# Side-chain changes in a minibinder against a Kocuria TetR/AcrR family transcriptional regulator

Target, a TetR/AcrR family transcriptional regulator from Kocuria: MVNTLTTTRSVKGREHQDRTDGRSRRWRVHREKRRTELLKLAREAIAERGAGASMSEIAAQCRTSKSVFYRYFDDKDGLKRELAEYVVGRMGRRMAEAAAEAGSFEETVRELVVQYLGQIEHSPEVYRFVVSGAAPQGESPVDRFCQAVAQLLVDARRRHAVAGQRIPEADEQYWAAGVVGLVRGAGEAWMRALPPADAGEAPAASRDEGPEQGGRPPLEDFVETVTAWVLTGTRPPGPR

Starting binder: GMTKTEFIIEVGEIEKIIDFDEDMISKDKEQLADGNVKNEERVKRLIDILTDDAIFFKRELTKLKEDYNASQ

Computed backbone of the complex, before any changes:
């Protein structure tokens, strides 16, 4: 309403609010699109430059100013939170879908391990970036993700339970948290190890600096090893 | 209604965004033309993203000016 008479307080306010609401909706949609674009670009920048990249380096590679970047993310910890939310959110959705489709507890575990180790292999610097820095316990996107995965494990064990399964209901949450810890510990150690040496490596394969220099198992083999550890407890699987 | 001071501030903020986007687009296009770019497809994607952003804010700037003038 451009008219100020008797309808002004009520109707003019509504029409002005309607224009403001339309502008607000357009800007919110655009801002969400831009935020998603910036997160993807930042992920690529971190994958290339490393987990230690500065906010200035990340912003420049995203073709934006440091001030624009701070407007979306506040600071480096804010970027870590948003990127963690994006990365673990996608991974969590894939895990939940796979768990819903799985025909057994073993299939559920294998898929969860595949998704996690695949992320580490594909983007180790992004992983380091999102998990680095001491965040308060229980509040980070990574912590919430770990809790959600633990719940998927409890639900999957209940769904696929057979007579004589040994985990008492009172212990299920501790068992599931332990499984998450085991997989994370194994995955982080695997990430720090050298890639398999036989994949076309030059004479450097003659190095004799102990086990860490002998190359880590290929991803698909390690998935099976970690899955077996989860299914059989702490005993390592036999020789591969 | 928006006040004149609010209008001037908002126009200025939108213009800063457009100016930054167009400056970055110009620099990225120059690098593509020189052929001195490691990842040509990434730079083209960056240009597309910046162009879309600039177009959005140019449209919003036009709407803001029209709404302000109509309210006077």
């Amino acid at each position: 309403m451009v008219n100020t008479l008797t309808t002004t307080r009520s109707v003019k306010g509504r029409e002005h609010q309607d224009r403001t609401d339309g502008r607000s909706r357009r800007w919110r949609v655009h801002r969400e699109k831009r935020r998603t674009e910036l997160l993807k670009l930042a992920r690529e920048a971190i994958a290339e430059r490393g987990a230690g990249a500065s906010m200035s380096e990340i912003a420049a590679q995203c073709r934006t100013s440091k001030s624009v970047f701070y407007r979306y993310f506040d600071d480096k910890d804010g970027l870590k939170r948003e990127l963690a939310e994006y990365v673990v959110g996608r991974m969590g959705r894939r895990m939940a879908e796979a768990a819903a489709e799985a025909g057994s507890f073993e299939e559920t575990v294998r898929e969860l391990v595949v998704q996690y180790l695949g992320q580490i292999e594909h983007s180790p610097e992004v992983y380091r970036f999102v998990v680095s820095g001491a965040a308060p316990q229980g509040e980070s996107p990574v912590d919430r993700f770990c809790q959600a995965v633990a719940q998927l494990l409890v639900d999957a064990r209940r769904r696929h339970a057979v007579a004589g399964q040994r985990i008492p209901e009172a212990d299920e949450q501790y068992w599931a948290a332990g499984v998450v810890g085991l997989v994370r510990g194994a995955g982080e150690a695997w990430m720090r190890a050298l890639p398999p040496a036989d994949a076309g490596e030059a004479p450097a394969a003659s190095r004799d600096e102990g086990p860490e220099q002998g190359g880590r198992p290929p991803l698909e083999d390690f998935v099976e090893t970690v899955t077996a550890w989860v299914l059989t407890g702490t005993r390592p699987p036999g020789p591969r | 209604g928006m006040t004149k001071t609010e209008f001037i501030i908002e126009v200025g903020e939108i213009e800063k965004i457009i100016d930054f986007d167009e400056d970055m687009i110009s620099k990225d296009k120059e690098q593509l033309a020189d052929g001195n770019v490691k990842n040509e497809e990434r730079v083209k994607r960056l240009i597309d993203i910046l162009t879309d952003d600039a177009i959005f804010f140019k449209r919003e700037l036009t709407k803001l000016k029209e709404d302000y003038n109509a309210s006077q």

All structures and binding outcomes described here were computed, and none was measured.

## Trial 1: D52->S and F57->L

Together, D52->S and F57->L in the binder's second helix were predicted to destabilize the complex severely relative to the starting design, which remained the baseline. D52 had formed a salt bridge with target K33, and F57 had packed against target W27 and H30. The variant could not be placed reliably. Loss of the charge, the aromatic ring or both may have been responsible.

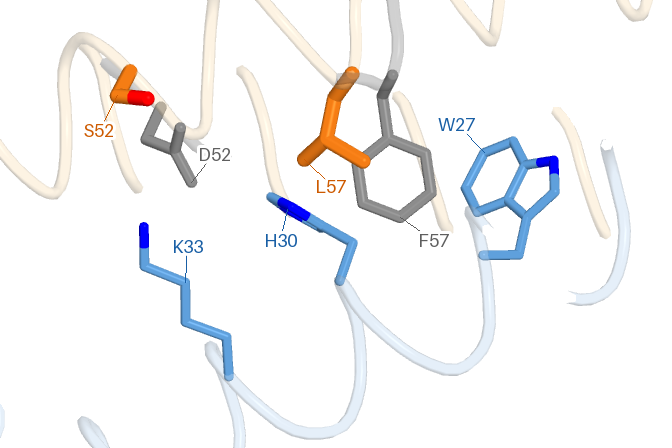
D52->S and F57->L beside target W27, H30 and K33, with old side chains gray, new ones orange and target residues blue. Each close-up shows one of several predicted models, with close polar atoms joined by dashes; a bond that most other predictions lack is treated as absent in the text.

## Trial 2: L46->V

L46->V, in the second helix, left predicted affinity about the same and was not kept. Leucine had rested on target L41 and R63, whereas the shorter valine touched target T64. The new contact may have offset those lost.

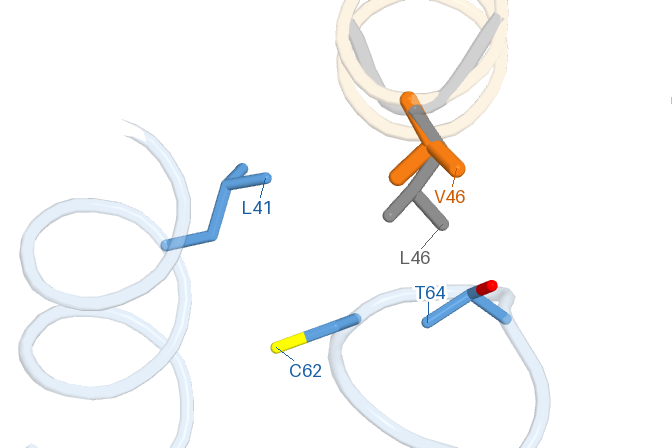
L46->V with target L41, C62 and T64, the old binder superimposed on the new pose.

## Trial 3: R45->Q and E60->K

With R45->Q and E60->K, both in the second helix, predicted affinity was far lower, and the pair was discarded. R45 had formed a salt bridge with target E44. E60 had formed one with target R26, while also hydrogen bonding to and packing against target W27. No dependable pose emerged. One charge pair was removed and the other made potentially repulsive, but their effects could not be separated.

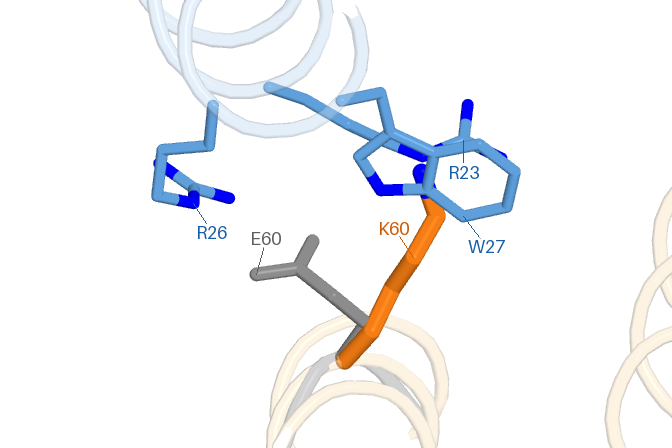
E60->K near target R23, R26 and W27, the variant overlaid on the earlier design's pose.

## Trial 4: F57->Y and K63->L

The second-helix changes F57->Y and K63->L were predicted to stabilize the complex, and this variant became the baseline. Y57 preserved the aromatic packing on target W27 and H30. Binder K63 had placed a positive charge near target R26, which the neutral leucine only grazed. The pose shifted, bringing binder L50 against target R63 and binder R42 near that same positive charge. Relief of repulsion at R26 was a plausible benefit, although neither change was tested alone.

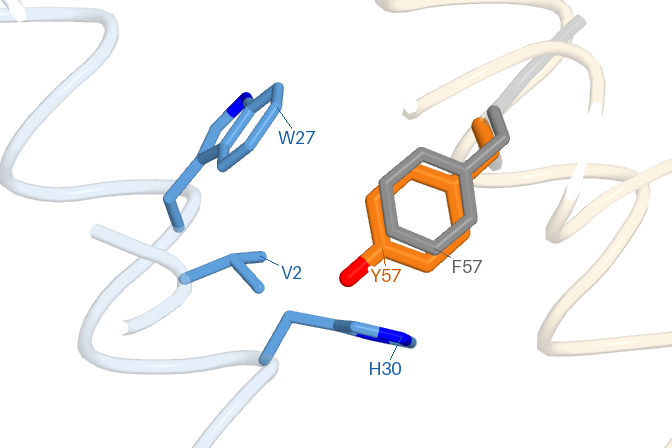
F57->Y alongside target V2, W27 and H30.

## Trial 5: E40->P and L46->I

Combining E40->P and L46->I in the second helix gave a design comparable by the score, so the baseline stood. Binder position 40 made no persistent target contact with either residue, and isoleucine retained leucine's packing on target L41 and R63. Binder L50 and R42 both moved away from target R63, perhaps trading favorable packing for less repulsion.

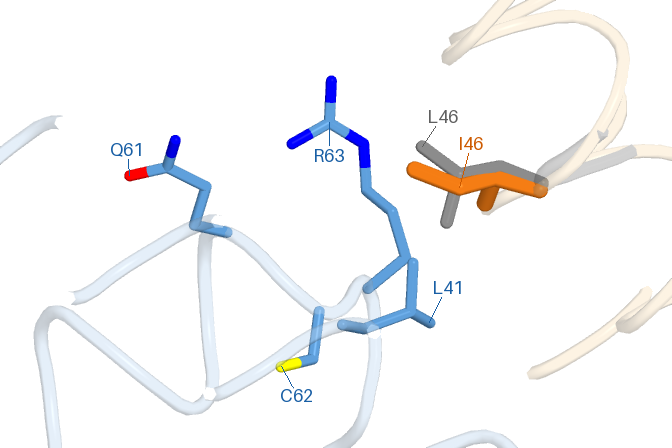
L46->I with target L41, Q61, C62 and R63.

## Trial 6: K44->R and L46->V

Predicted affinity was essentially unchanged by K44->R with L46->V, and neither was retained. Binder position 44, in the second helix, still had no lasting target contact, while valine this time kept the packing on target L41 and R63. In a shifted pose, binder R42 gained packing on target L41 and a salt bridge with target E48, and binder I49 gained a backbone hydrogen bond with target R34. Binder F20, R42 and L50 withdrew from target R63. These gains and losses apparently balanced.

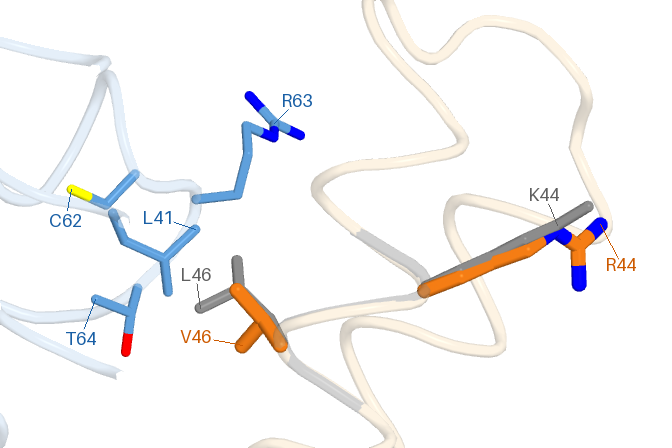
K44->R and L46->V with target L41, C62, R63 and T64, the old binder superimposed on the new pose.

## Trial 7: E10->D and E60->P

The variant carrying E10->D and E60->P was far inferior by the score and was dropped. E10, in the first helix, had only brushed target R23 and W27, whereas E60 had engaged target R26 and W27 closely. No reliable pose was found. Proline cannot supply glutamate's salt bridge or side-chain hydrogen bond and tends to distort helices, making it the likelier cause, though this was not isolated.

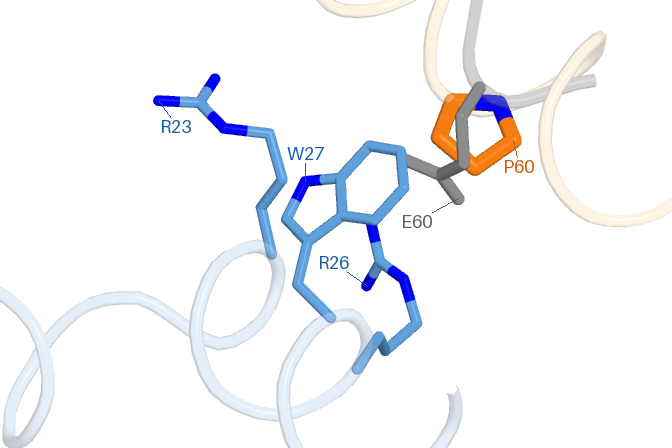
E60->P near target R23, R26 and W27.

## Trial 8: R45->Y

R45->Y lowered predicted affinity and was not adopted. Tyrosine packed on target L41 in place of the salt bridge with target E44. As the pose shifted, binder R42 gained contacts with target L41 and E48, binder F20 exchanged target R63 and T64 for V68, and binder D28 stopped packing on target R63. The new contacts seemingly did not make up for the lost charge pair and loop packing.

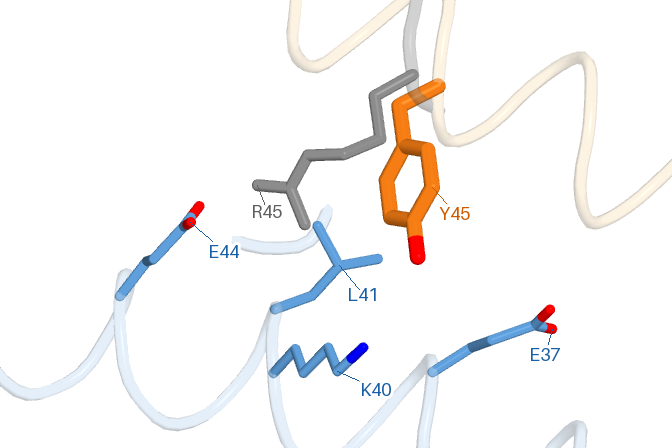
R45->Y among target E37, K40, L41 and E44.

## Trial 9: Q31->E

Q31->E, in the first helix, was predicted to be roughly neutral for the complex, leaving the baseline in place. Glutamate, like glutamine, made only glancing contact with target R63, and binder L50 lost its packing on that residue. The added negative charge formed no salt bridge, which may explain the lack of benefit.

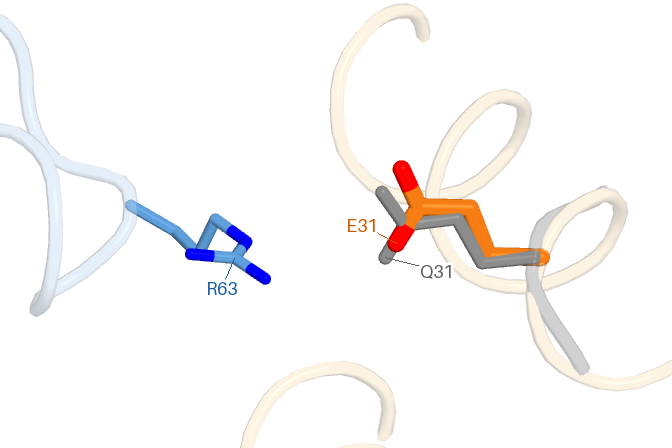
Q31->E beside target R63.

## Trial 10: E10->S

After E10->S, predicted affinity stayed near that of the baseline, which was retained. The marginal contacts with target R23 and W27 disappeared. Although E10 had formed a salt bridge with R23 in the starting design, it appeared dispensable in this background.

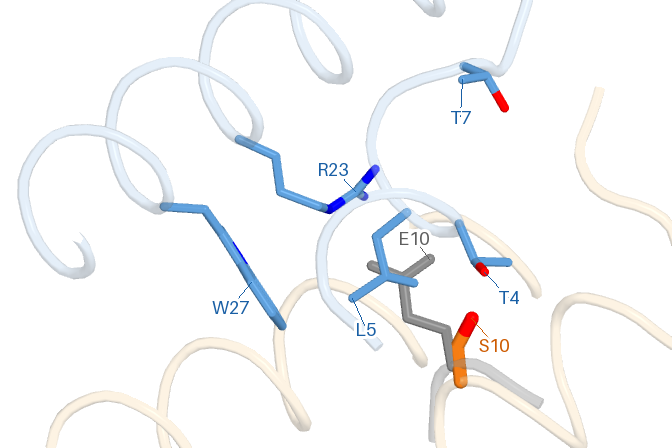
E10->S with target T4, L5, T7, R23 and W27.

## Trial 11: L46->W and Y57->T

L46->W and Y57->T were jointly predicted to destabilize the complex greatly and were rejected. L46 had packed on target L41 and R63, and Y57 on target W27 and H30, but the variant's placement was uncertain. Tryptophan may have crowded a site that accepted smaller aliphatic residues, or threonine may have been too small to replace the ring.

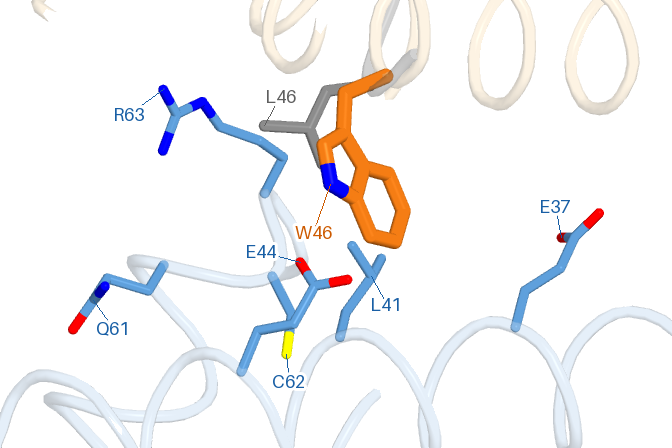
L46->W near target E37, L41, E44, Q61, C62 and R63, the variant overlaid on the earlier design's pose.

## Trial 12: F56->Y

F56->Y alone made predicted affinity much lower and was not kept. This second-helix phenylalanine had packed against target R26, W27 and H30, and with tyrosine no trustworthy pose remained. Since only a hydroxyl was added, the site may have a close fit with little tolerance for extra bulk or polarity.

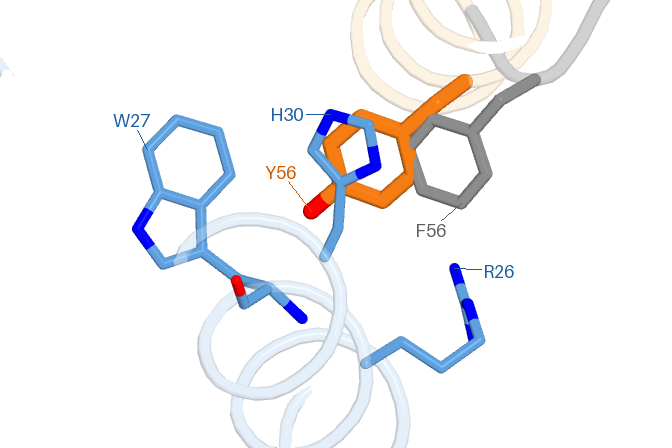
F56->Y with target R26, W27 and H30.

## Trial 13: E10->A and F56->M

By the score, E10->A with F56->M was greatly inferior, and the baseline was unchanged. E10 had scarcely contacted target R23 and W27, while F56 had lain against target R26, W27 and H30. The variant could not be positioned with confidence. Because serine had been tolerated at binder position 10, suspicion fell on methionine, which is hydrophobic but lacks phenylalanine's flat, rigid shape.

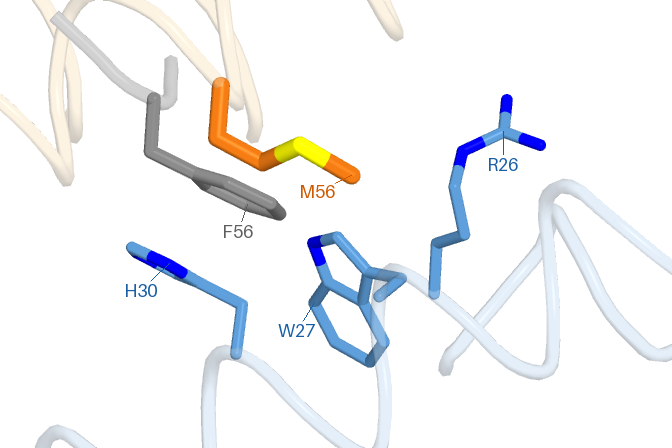
F56->M with target R26, W27 and H30.

## Trial 14: R45->E

The charge reversal R45->E was predicted to destabilize the complex and was set aside. The salt bridge with target E44 vanished, and glutamate found no stable partner. Binder R42 left the vicinity of target R63 and paired with target E48, evidently without compensating. Together with the tyrosine result, this suggested a preference for positive charge opposite target E44.

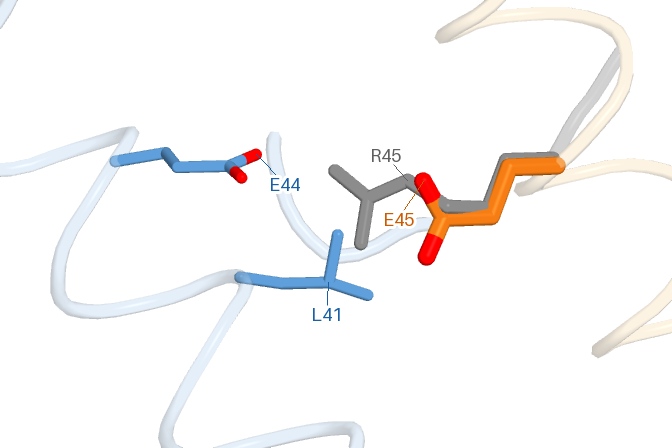
R45->E near target L41 and E44.

## Trial 15: Y57->W

Y57->W gave higher predicted affinity and was carried forward as the baseline. Tryptophan packed on target W27 and H30, as tyrosine had, and its larger ring probably covered them more fully. Elsewhere, binder E10 gained packing on target W27, binder I49 packed on target L41, and binder R42 hydrogen bonded to the backbone of L41. Better seating of the whole binder may therefore have contributed.

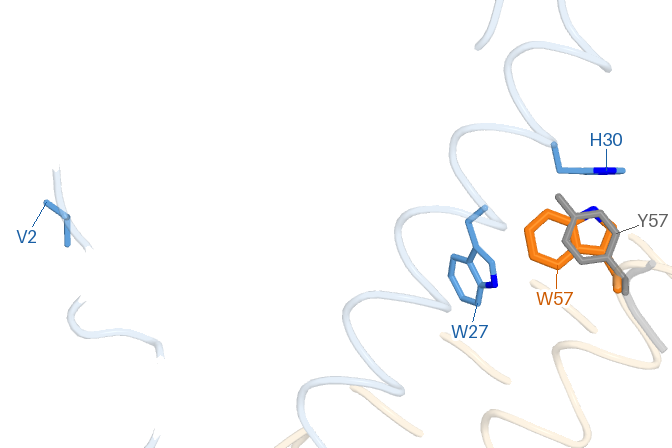
Y57->W alongside target V2, W27 and H30.

## Trial 16: D28->E and E60->W

Introducing D28->E and E60->W produced far lower predicted affinity, so both were discarded. D28, in the first helix, had packed on and formed a salt bridge with target R63. E60 had packed on target R26 and W27, with a salt bridge to the former and a hydrogen bond to the latter. No credible pose was obtained. D28->E preserved charge whereas E60->W removed it and added bulk, making the latter more suspect, though both could have mattered.

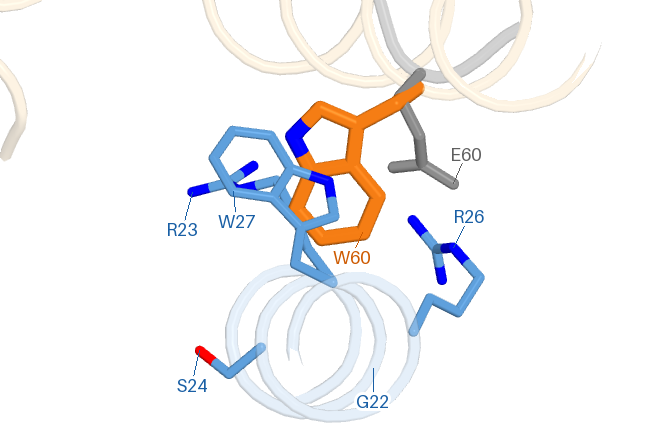
E60->W near target G22, R23, S24, R26 and W27, the variant overlaid on the earlier design's pose.

## Final design

The best design came from trial 15 and differed from the start by F57->W and K63->L. It was superior to the start by the score, and its interface was modelled with confidence.

Final binder: GMTKTEFIIEVGEIEKIIDFDEDMISKDKEQLADGNVKNEERVKRLIDILTDDAIFWKRELTLLKEDYNASQ

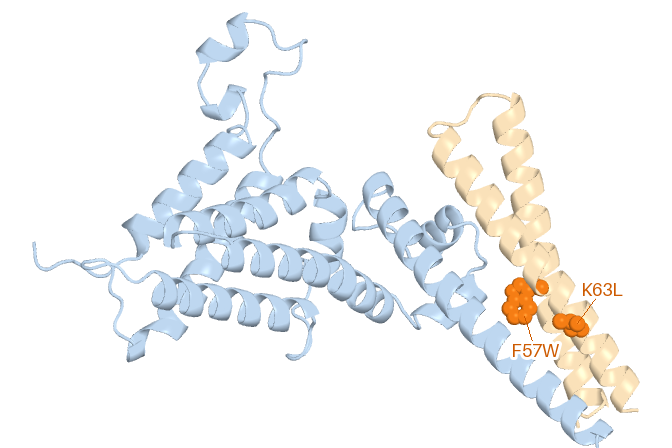
The final complex, with the target pale blue, the binder pale orange and side chains differing from the start as orange spheres.

## What the predictions favor

The predictions favor aromatic packing around target W27 and H30: phenylalanine at binder position 56, where even tyrosine was poorly tolerated, and a large ring at 57, with tryptophan the best tested. Near target R26 they favor glutamate at binder position 60 and a neutral residue at 63, although both inferences rest on paired changes. In the final model, binder D53 and D67 also met this arginine-rich helix, pairing with target R34 and with target R19 and R23, respectively.

Toward the other end of the interface, the predictions favor arginine at binder position 45, opposite target E44, and accept leucine, isoleucine or valine at 46. Binder F20, M24, D28 and L50 surrounded target R63, with D28 supplying the countercharge. Binder positions 10, 31, 40 and 44 tolerated substitution without predicted gain. The models argue against replacing F56, R45 or E60, losing the ring at 57, or placing positive charge beside target R26.